# Side-chain substitutions in a nanobody against a bacterial SCP2 domain

The target is a bacterial SCP2 domain-containing protein: MAEVKVKEGEELNGLGVILKETMDKNLQDPGKYRAVEKLNASVVIRETSSRVAVTLHFRRGEIEIQNDAIERPTAYQEAGFENLAYISSGQLSPTWALLTGKMRVRGNLLTLLKISRIMVLKG

The starting binder is a nanobody of 117 residues: QLQLVESGGGLVQAGGSMRLSCAASGFTLNLLTGWHRQAPGKQRELVAKILGSDTEVDDSVKGRFTISRDNTKNTVYLQMNSLKVEDTAVYYCAALVNRDDWLTAYWGQGTQVTVSS

Predicted structure:
């Protein structure tokens, strides 16, 4: 079964723990795994009030999470904690969050749309 | 000035058809663009979206509504067929625009669609 691996030697911050748990559950669905399986990208996710961030590395079937933002990721997204939680729980769609300003993004939108399949518990 | 203007709304009988237009000025409709609607007393909901050649409509309107884009007119359309009374709403166009390296949403003012029985 696919799972998101923590970068060697790191203890994930709170944002990372929540994101890893959500993604690990979603990766058990073959369709969701297939949506990101061939992706080669880095994605930074930041919580805006605390400025806590994580970086996801997609390496063609391998997914790694680390603390903190890297420079020059393929894509970057940020939102407040409540909105990240609503997105993760399926209460707020990523599309709606983008269109209403509850989430801001930079970089490759298609990459962000692909990973949304594994960042939302609902379908 | 960046602007989205919806048009094409009005009164139509149930079973009828209507085409909404969303014309952009000041930027090109080349990123995610979508139609949303808000019925009285309800929250605004996504109806259809288009990104490149990829389109998607909400399950409630599947088979009845189609979203399309005309790049020569910088306009996105919503073709609505087999209209029902429950389709009555204000319809809004929204688009993502790259502004200062960030993707920002712009919304039109809305156009009323009223479906009578």
């Amino acid at each position: 079964m696919a799972e998101v691996k923590v970068k060697e030697g790191e203890e994930l911050n709170g944002l990372g723990v929540i994101l890893k748990e959500t993604m690990d559950k979603n990766l058990q669905d073959p369709g969701k795994y297939r949506a990101v399986e061939k992706l080669n990208a880095s994605v930074v996710i930041r919580e805006t009030s605390s400025r806590v961030a994580v970086t996801l590395h997609f390496r063609r079937g391998e997914i790694e999470i680390q603390n903190d933002a890297i420079e020059r990721p393929t894509a970057y997204q940020e939102a407040g904690f409540e909105n990240l939680a609503y997105i993760s729980s399926g209460q707020l769609s990523p599309t709606w969050a983008l269109l209403t300003g509850k989430m801001r993004v930079r970089g490759n939108l298609l990459t962000l749309l692909k990973i949304s399949r594994i960042m939302v518990l609902k379908g | 000035q960046l602007q989205l203007v919806e048009s094409g709304g009005g009164l139509v009988q149930a079973g009828g058809s209507m085409r909404l237009s969303c014309a952009a000025s000041g930027f090109t409709l080349n990123l995610l663009t979508g139609w949303h609607r808000q019925a009285p007393g309800k929250q605004r909901e996504l109806v259809a979206k288009i990104l490149g050649s990829d389109t998607e409509v909400d399950d409630s309107v599947k088979g009845r509504f189609t979203i399309s884009r005309d790049n020569t007119k910088n306009t996105v359309y919503l073709q609505m067929n087999s209209l029902k009374v429950e389709d009555t709403a204000v319809y809004y166009c929204a688009a993502l625009v790259n502004r200062d390296d960030w993707l920002t949403a712009y919304w039109g003012q809305g156009t009323q669609v009223t479906v009578s029985s």

The site has two parts. The target's helices present a largely hydrophobic surface that includes Thr95, Trp96, Leu98, Leu99, Leu109 and Leu110, met by all three of the binder's complementarity-determining regions (CDRs) and by its framework. The target's strands present Tyr76, Arg104, Val105 and Arg106, met by CDR3. Numbering runs sequentially along each chain and follows no antibody convention.

All structures and binding outcomes here are predicted, not measured. Each trial makes one substitution in the parent, the best design so far, and only an improvement is carried forward.

## CDR1 and the center of CDR3

Trial 1 changes binder Leu31 to Gly in CDR1, where the leucine has no steady contact with the target. With this substitution, the binder is expected to bind more tightly, and Gly31 enters the parent. Glycine makes no steady contact either, so the contacts do not explain the gain; removing bulk may let the loop settle more comfortably.

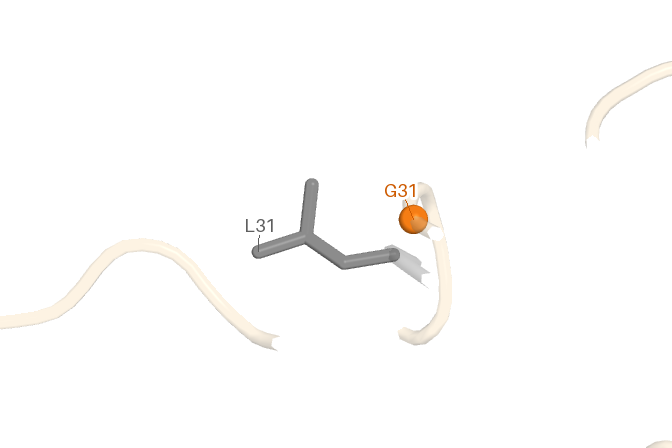
Binder Leu31 to Gly, with old in gray and new in orange; target residues, otherwise blue, are too distant to appear. Throughout, dashed lines are the polar contacts of just the one model drawn; the text goes by what most predictions agree on, which may be fewer bonds.

Trial 2 changes binder Asp101 to Thr in CDR3. The aspartate only grazes target Arg106 and Gly107. Predicted binding moves neither up nor down, and the parent keeps Asp101. Threonine packs against target Arg106, which may offset the loss of a negative charge near that arginine.

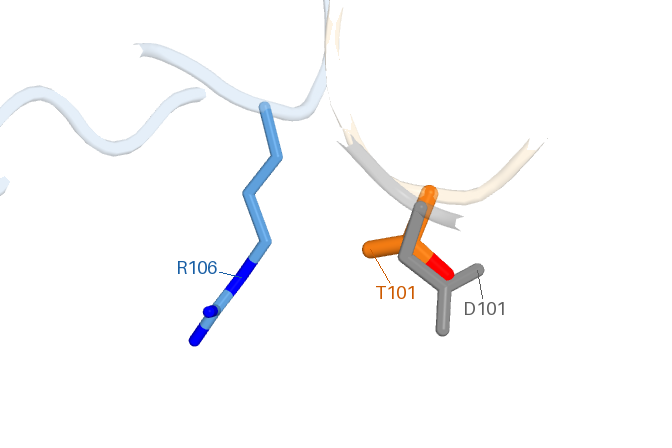
Binder Asp101 to Thr, beside target Arg106.

Trial 3 changes binder Leu32 to Gly, removing a CDR1 side chain that rests on target Thr95. The prediction is for much weaker binding, and the variant cannot be placed reliably on the target. The leucine may support the loop as well as the contact, and consecutive glycines at positions 31 and 32 could leave CDR1 too flexible.

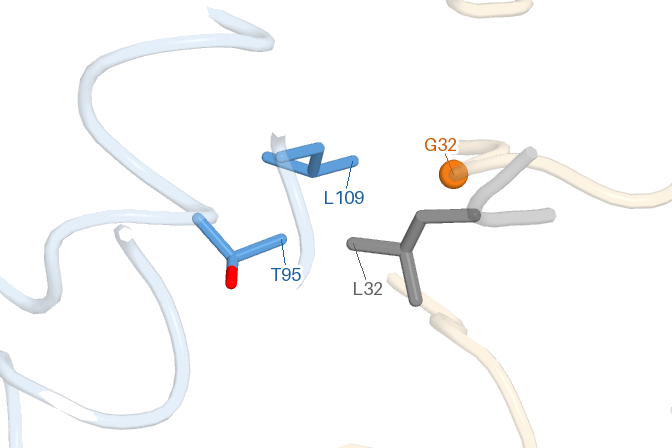
Binder Leu32 to Gly, with target Thr95 and Leu109.

Trial 4 changes binder Asp101 to Tyr, at the fringe of target Arg106 and Gly107. Applied to the parent, this is predicted to disfavor binding. No dependable binding geometry emerges, but a large aromatic ring may be harder to accommodate here than a small polar group.

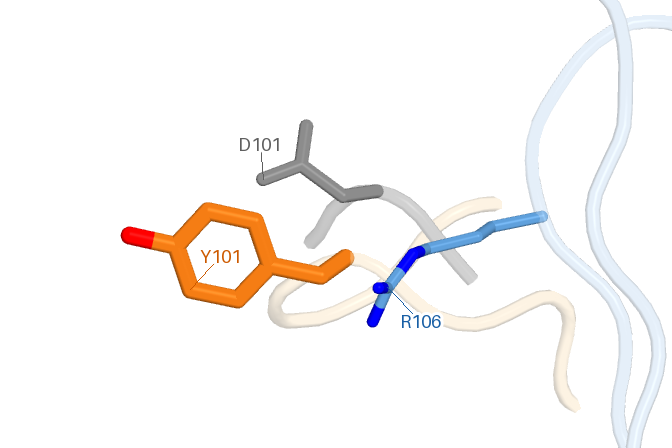
Binder Asp101 to Tyr, beside target Arg106.

## Contacts with the target's helices

Trial 5 changes binder Leu96 to Trp. This CDR3 leucine packs against target Leu98 and Leu99. The variant's affinity is estimated to be lower than the parent's, and its position on the target is uncertain. Tryptophan is also hydrophobic, so the likely difficulty is fitting a broad, rigid ring where a leucine sits.

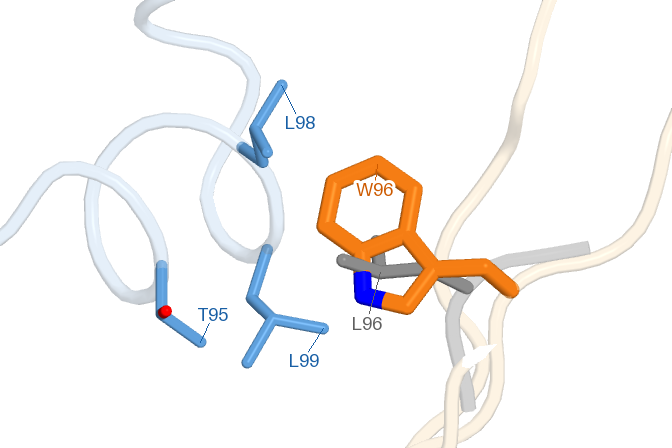
Binder Leu96 to Trp, with target Thr95, Leu98 and Leu99.

Trial 6 changes binder Leu51 to Phe in CDR2. In the current parent, the leucine lies against target Leu113. The modelled interface is about as favorable as before, so Leu51 stays. Phenylalanine meets the same target leucine, suggesting that this position has room for a ring but gains nothing from it.

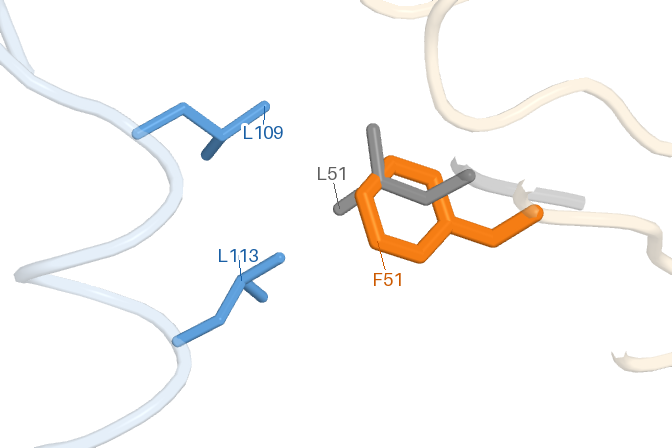
Binder Leu51 to Phe, with target Leu109 and Leu113.

## CDR3 across the strands and helices

Trial 7 changes binder Asp101 to Ile, replacing the acid that brushes target Arg106 and Gly107. The binder is expected to bind much less tightly, and no trustworthy complex is obtained. Isoleucine branches at the beta carbon just as the tolerated threonine does, so its greater bulk and lack of a polar group are likelier causes than branching.

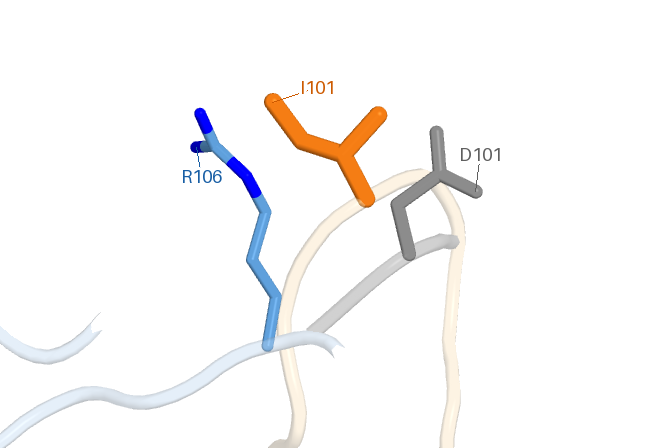
Binder Asp101 to Ile, beside target Arg106.

Trial 8 changes binder Trp102 to Phe. The tryptophan spreads over target Tyr76, Arg104, Val105 and Arg106. Predicted binding moves downward, with the new contacts left unresolved. An indole offers a wide face to aromatic rings and to the long side chains of arginine, and a phenyl ring probably covers this surface less well.

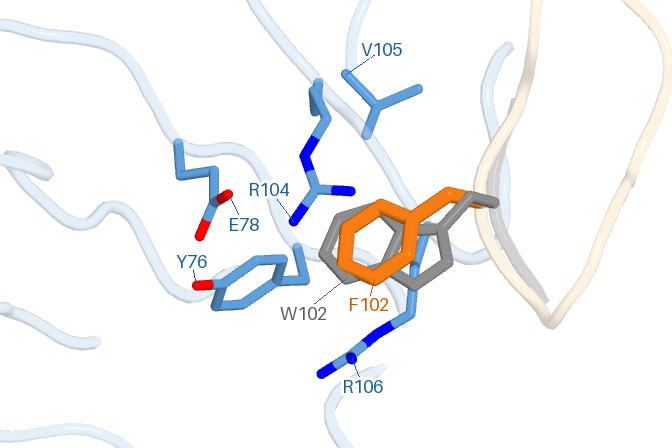
Binder Trp102 to Phe, with target Tyr76, Glu78, Arg104, Val105 and Arg106.

Trial 9 changes binder Asp101 to Glu, lengthening the side chain that skims target Arg106 and Gly107 while keeping its charge. Computed affinity is essentially level, and the parent stands. Glu101 forms a backbone-to-backbone hydrogen bond with target Gly107, without evident net benefit. Its tolerance fits a position that prefers polar, nonaromatic residues.

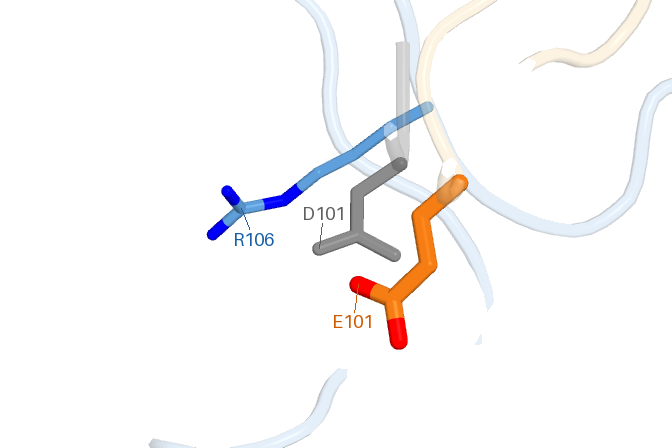
Binder Asp101 to Glu, beside target Arg106.

Trial 10 changes binder Trp102 to Leu, removing the ring system that covers target Tyr76 and Arg104 through Arg106. This is predicted to disfavor binding strongly, and the binder finds no well-defined placement. The loss exceeds that with phenylalanine, which suggests that a flat aromatic face matters along with size.

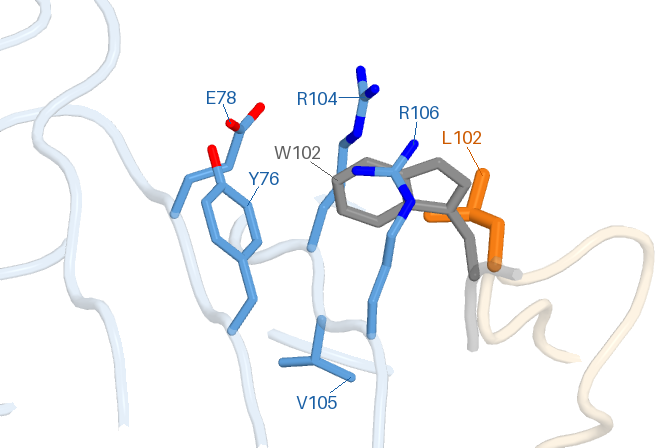
Binder Trp102 to Leu, with target Tyr76, Glu78, Arg104, Val105 and Arg106.

Trial 11 changes binder Leu96 to Asp, at the contact with target Leu98 and Leu99. Estimated affinity is far lower than the parent's. There is no reliable structure to inspect, but a carboxylate held against these leucines would have to shed water without gaining a polar partner.

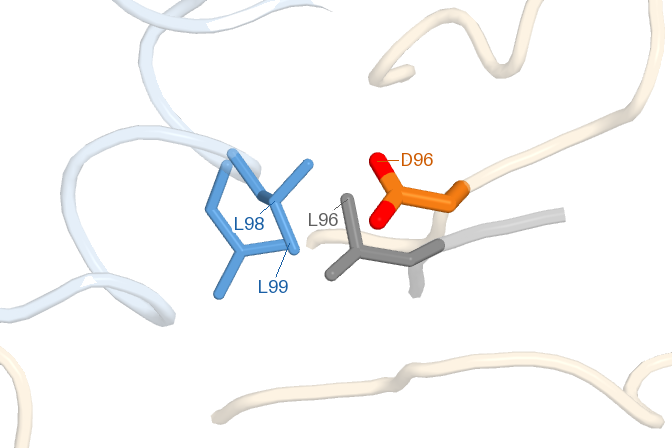
Binder Leu96 to Asp, with target Leu98 and Leu99.

Trial 12 changes binder Leu96 to Met, presenting an unbranched hydrophobic chain to the same two target leucines. The modelled interface is less favorable than the parent's, and its geometry is in doubt. Since methionine is close to leucine in size, the position seems to prefer leucine's branched, less flexible shape.

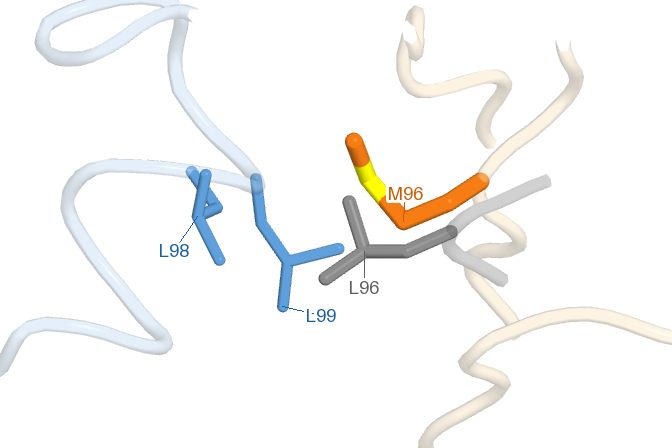
Binder Leu96 to Met, with target Leu98 and Leu99.

Trial 13 changes binder Leu103 to Tyr. The leucine packs against target Val105 and Leu109, and its backbone forms a hydrogen bond with that of Val105. With tyrosine, the binder is expected to bind much more tightly, and Tyr103 joins Gly31 in the parent.

Tyrosine keeps all of these contacts, while binder Leu32 loses its packing against target Thr95. The partners alone therefore do not explain the gain. The larger ring plausibly fills the space between the target's strand and helix more completely.

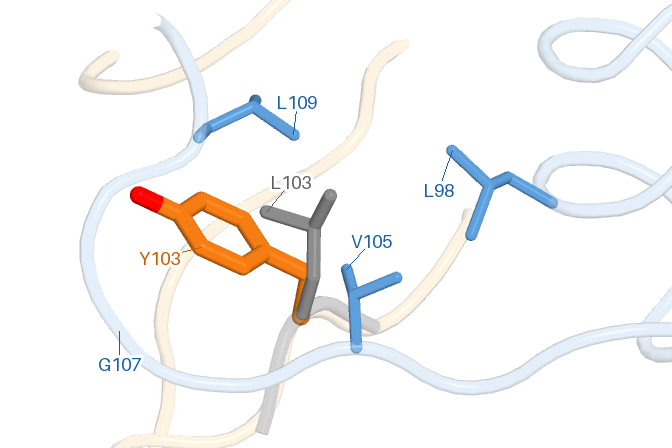
Binder Leu103 to Tyr, with target Leu98, Val105, Gly107 and Leu109.

Trial 14 changes binder Ala94 to Gly at the base of CDR3, deleting a methyl group that sits against target Leu99. The prediction is for much weaker binding. Glycine scarcely reaches that leucine, so the substitution probably leaves a gap in the hydrophobic packing and may also loosen the backbone.

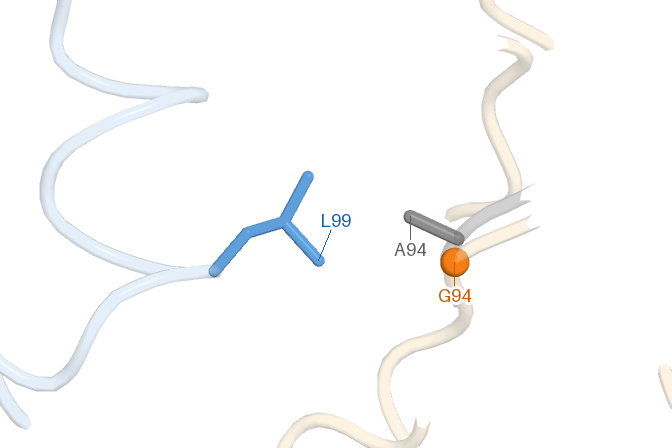
Binder Ala94 to Gly, beside target Leu99.

Trial 15 changes binder Asp101 to Thr again, now alongside Tyr103. In this parent, the aspartate both packs against target Arg106 and forms a salt bridge with it. The substitution is predicted to favor binding, and Thr101 is carried forward.

Threonine retains the packing and gives up the salt bridge. An ion pair can be worth little once the cost of displacing water is paid, which may be the case here. The same substitution is neutral in trial 2, so its value appears to depend on the surrounding residues.

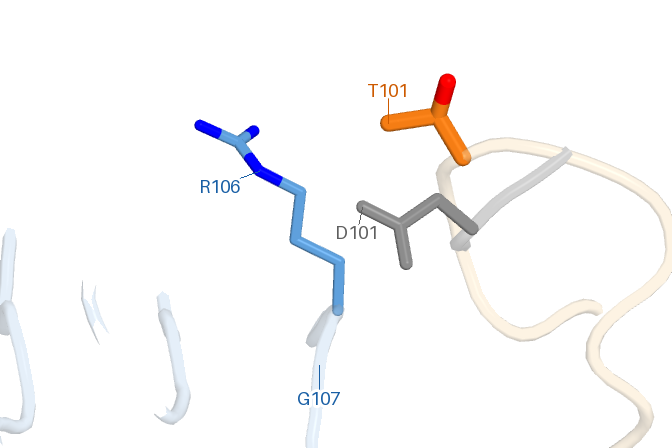
Binder Asp101 to Thr, with target Arg106 and Gly107.

## The three loops around the site

Trial 16 changes binder Gly31 to Phe. The glycine now lies in glancing contact with target Leu109. Predicted binding moves sharply downward. Phenylalanine packs against that leucine, as does binder Leu96, and binder Tyr103 gains contact with target Arg106, so added contacts need not mean a better interface. Together with trial 1, this suggests that bulk at position 31 strains the loop or shifts the binder's seating.

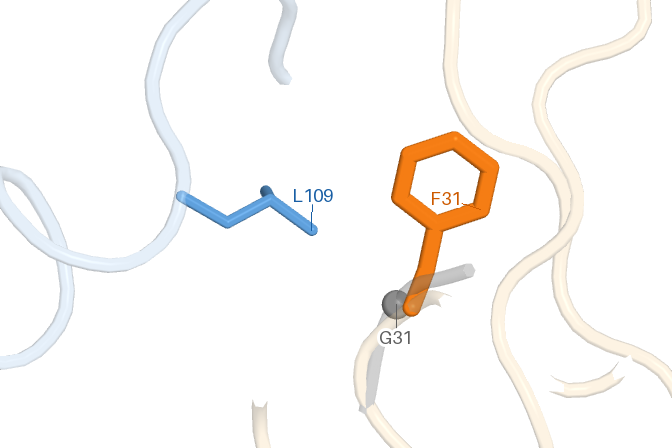
Binder Gly31 to Phe, beside target Leu109.

Trial 17 changes binder Leu96 to Tyr, where the leucine still meets target Leu98 and Leu99. Computed affinity falls steeply, and no convincing arrangement of the two proteins emerges. As with tryptophan, the ring probably fits poorly, and its hydroxyl may lack a partner on this nonpolar patch.

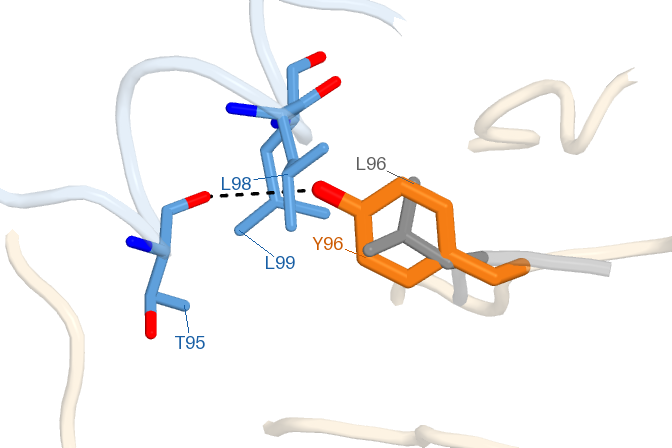
Binder Leu96 to Tyr, with target Thr95, Leu98 and Leu99.

Trial 18 changes binder Lys49 to Arg in CDR2. The lysine forms a hydrogen bond with target Thr95. Applied to the parent, the substitution is predicted to disfavor binding. Arginine loses that bond and only brushes target Leu113, although binder Tyr103 picks up contact with target Arg106. Because the charge is unchanged, lysine's reach and compact tip are probably what suit this position.

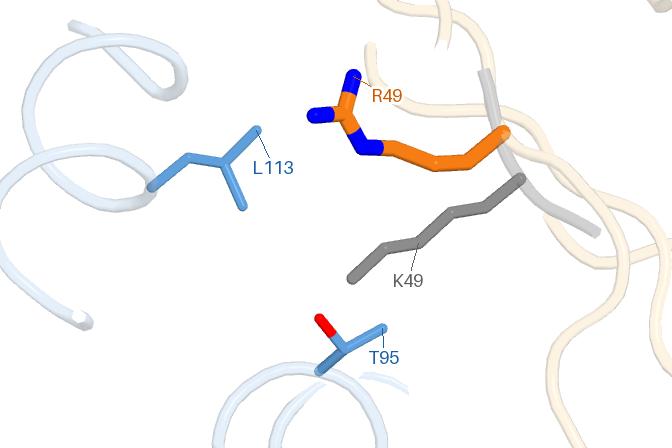
Binder Lys49 to Arg, with target Thr95 and Leu113.

Trial 19 changes binder Trp102 to Phe in the current parent, where the indole covers target Tyr76, Glu78, Arg104, Val105 and Arg106. The variant's affinity is estimated to be lower than the parent's. Phenylalanine reaches the same residues, and binder Tyr103 adds contact with target Arg106. As inferred in trial 8, the smaller ring probably buries less of this surface.

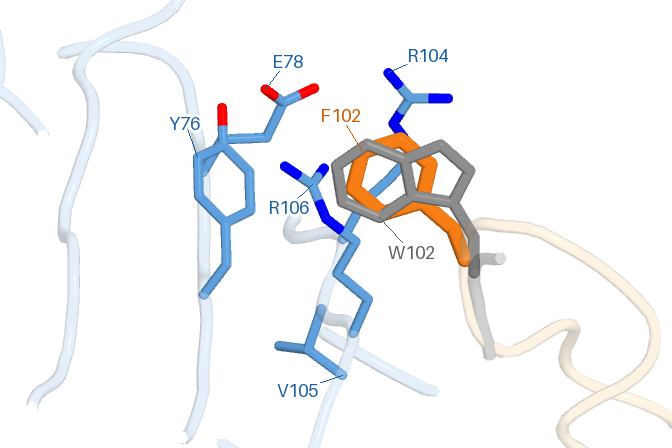
Binder Trp102 to Phe, with target Tyr76, Glu78, Arg104, Val105 and Arg106.

## The interface as a whole

The best design comes from trial 15 and combines Leu31 to Gly, Asp101 to Thr and Leu103 to Tyr. It is predicted to bind far better than the starting nanobody, and its interface is modelled with confidence.

Its sequence is: QLQLVESGGGLVQAGGSMRLSCAASGFTLNGLTGWHRQAPGKQRELVAKILGSDTEVDDSVKGRFTISRDNTKNTVYLQMNSLKVEDTAVYYCAALVNRDTWYTAYWGQGTQVTVSS

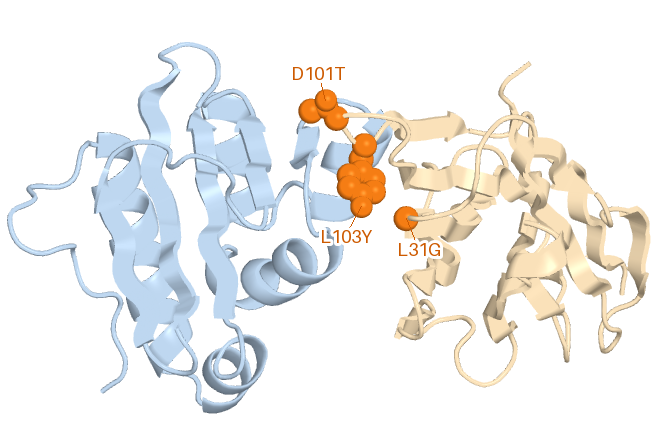
The final complex, with the target pale blue, the binder pale orange and side chains that differ from the start as orange spheres.

On the target's strands, the predictions favor two large aromatic residues in CDR3. Binder Trp102 covers the surface around target Tyr76 and Arg104, where phenylalanine and especially leucine fall short. Binder Tyr103 spans target Val105 and Leu109, pairs with the backbone of Val105 and, in the final model, also forms a hydrogen bond to the backbone of target Gly107. Binder position 101 does best with a small polar residue, threonine once Tyr103 is present, and poorly with isoleucine or tyrosine.

On the helices, the predictions favor closely fitted aliphatic groups: binder Ala94 against target Leu99, and binder Leu96 against target Leu98 and Leu99. They also favor lysine at binder position 49, bonded to target Thr95, while position 51 accepts leucine or phenylalanine. The binder's framework residues His36, Arg44 and Trp107 pack against target Trp96, though no trial tests them. The changes to avoid are bulk at binder position 31, glycine at 32 or 94, and aromatic, acidic or more flexible replacements for Leu96.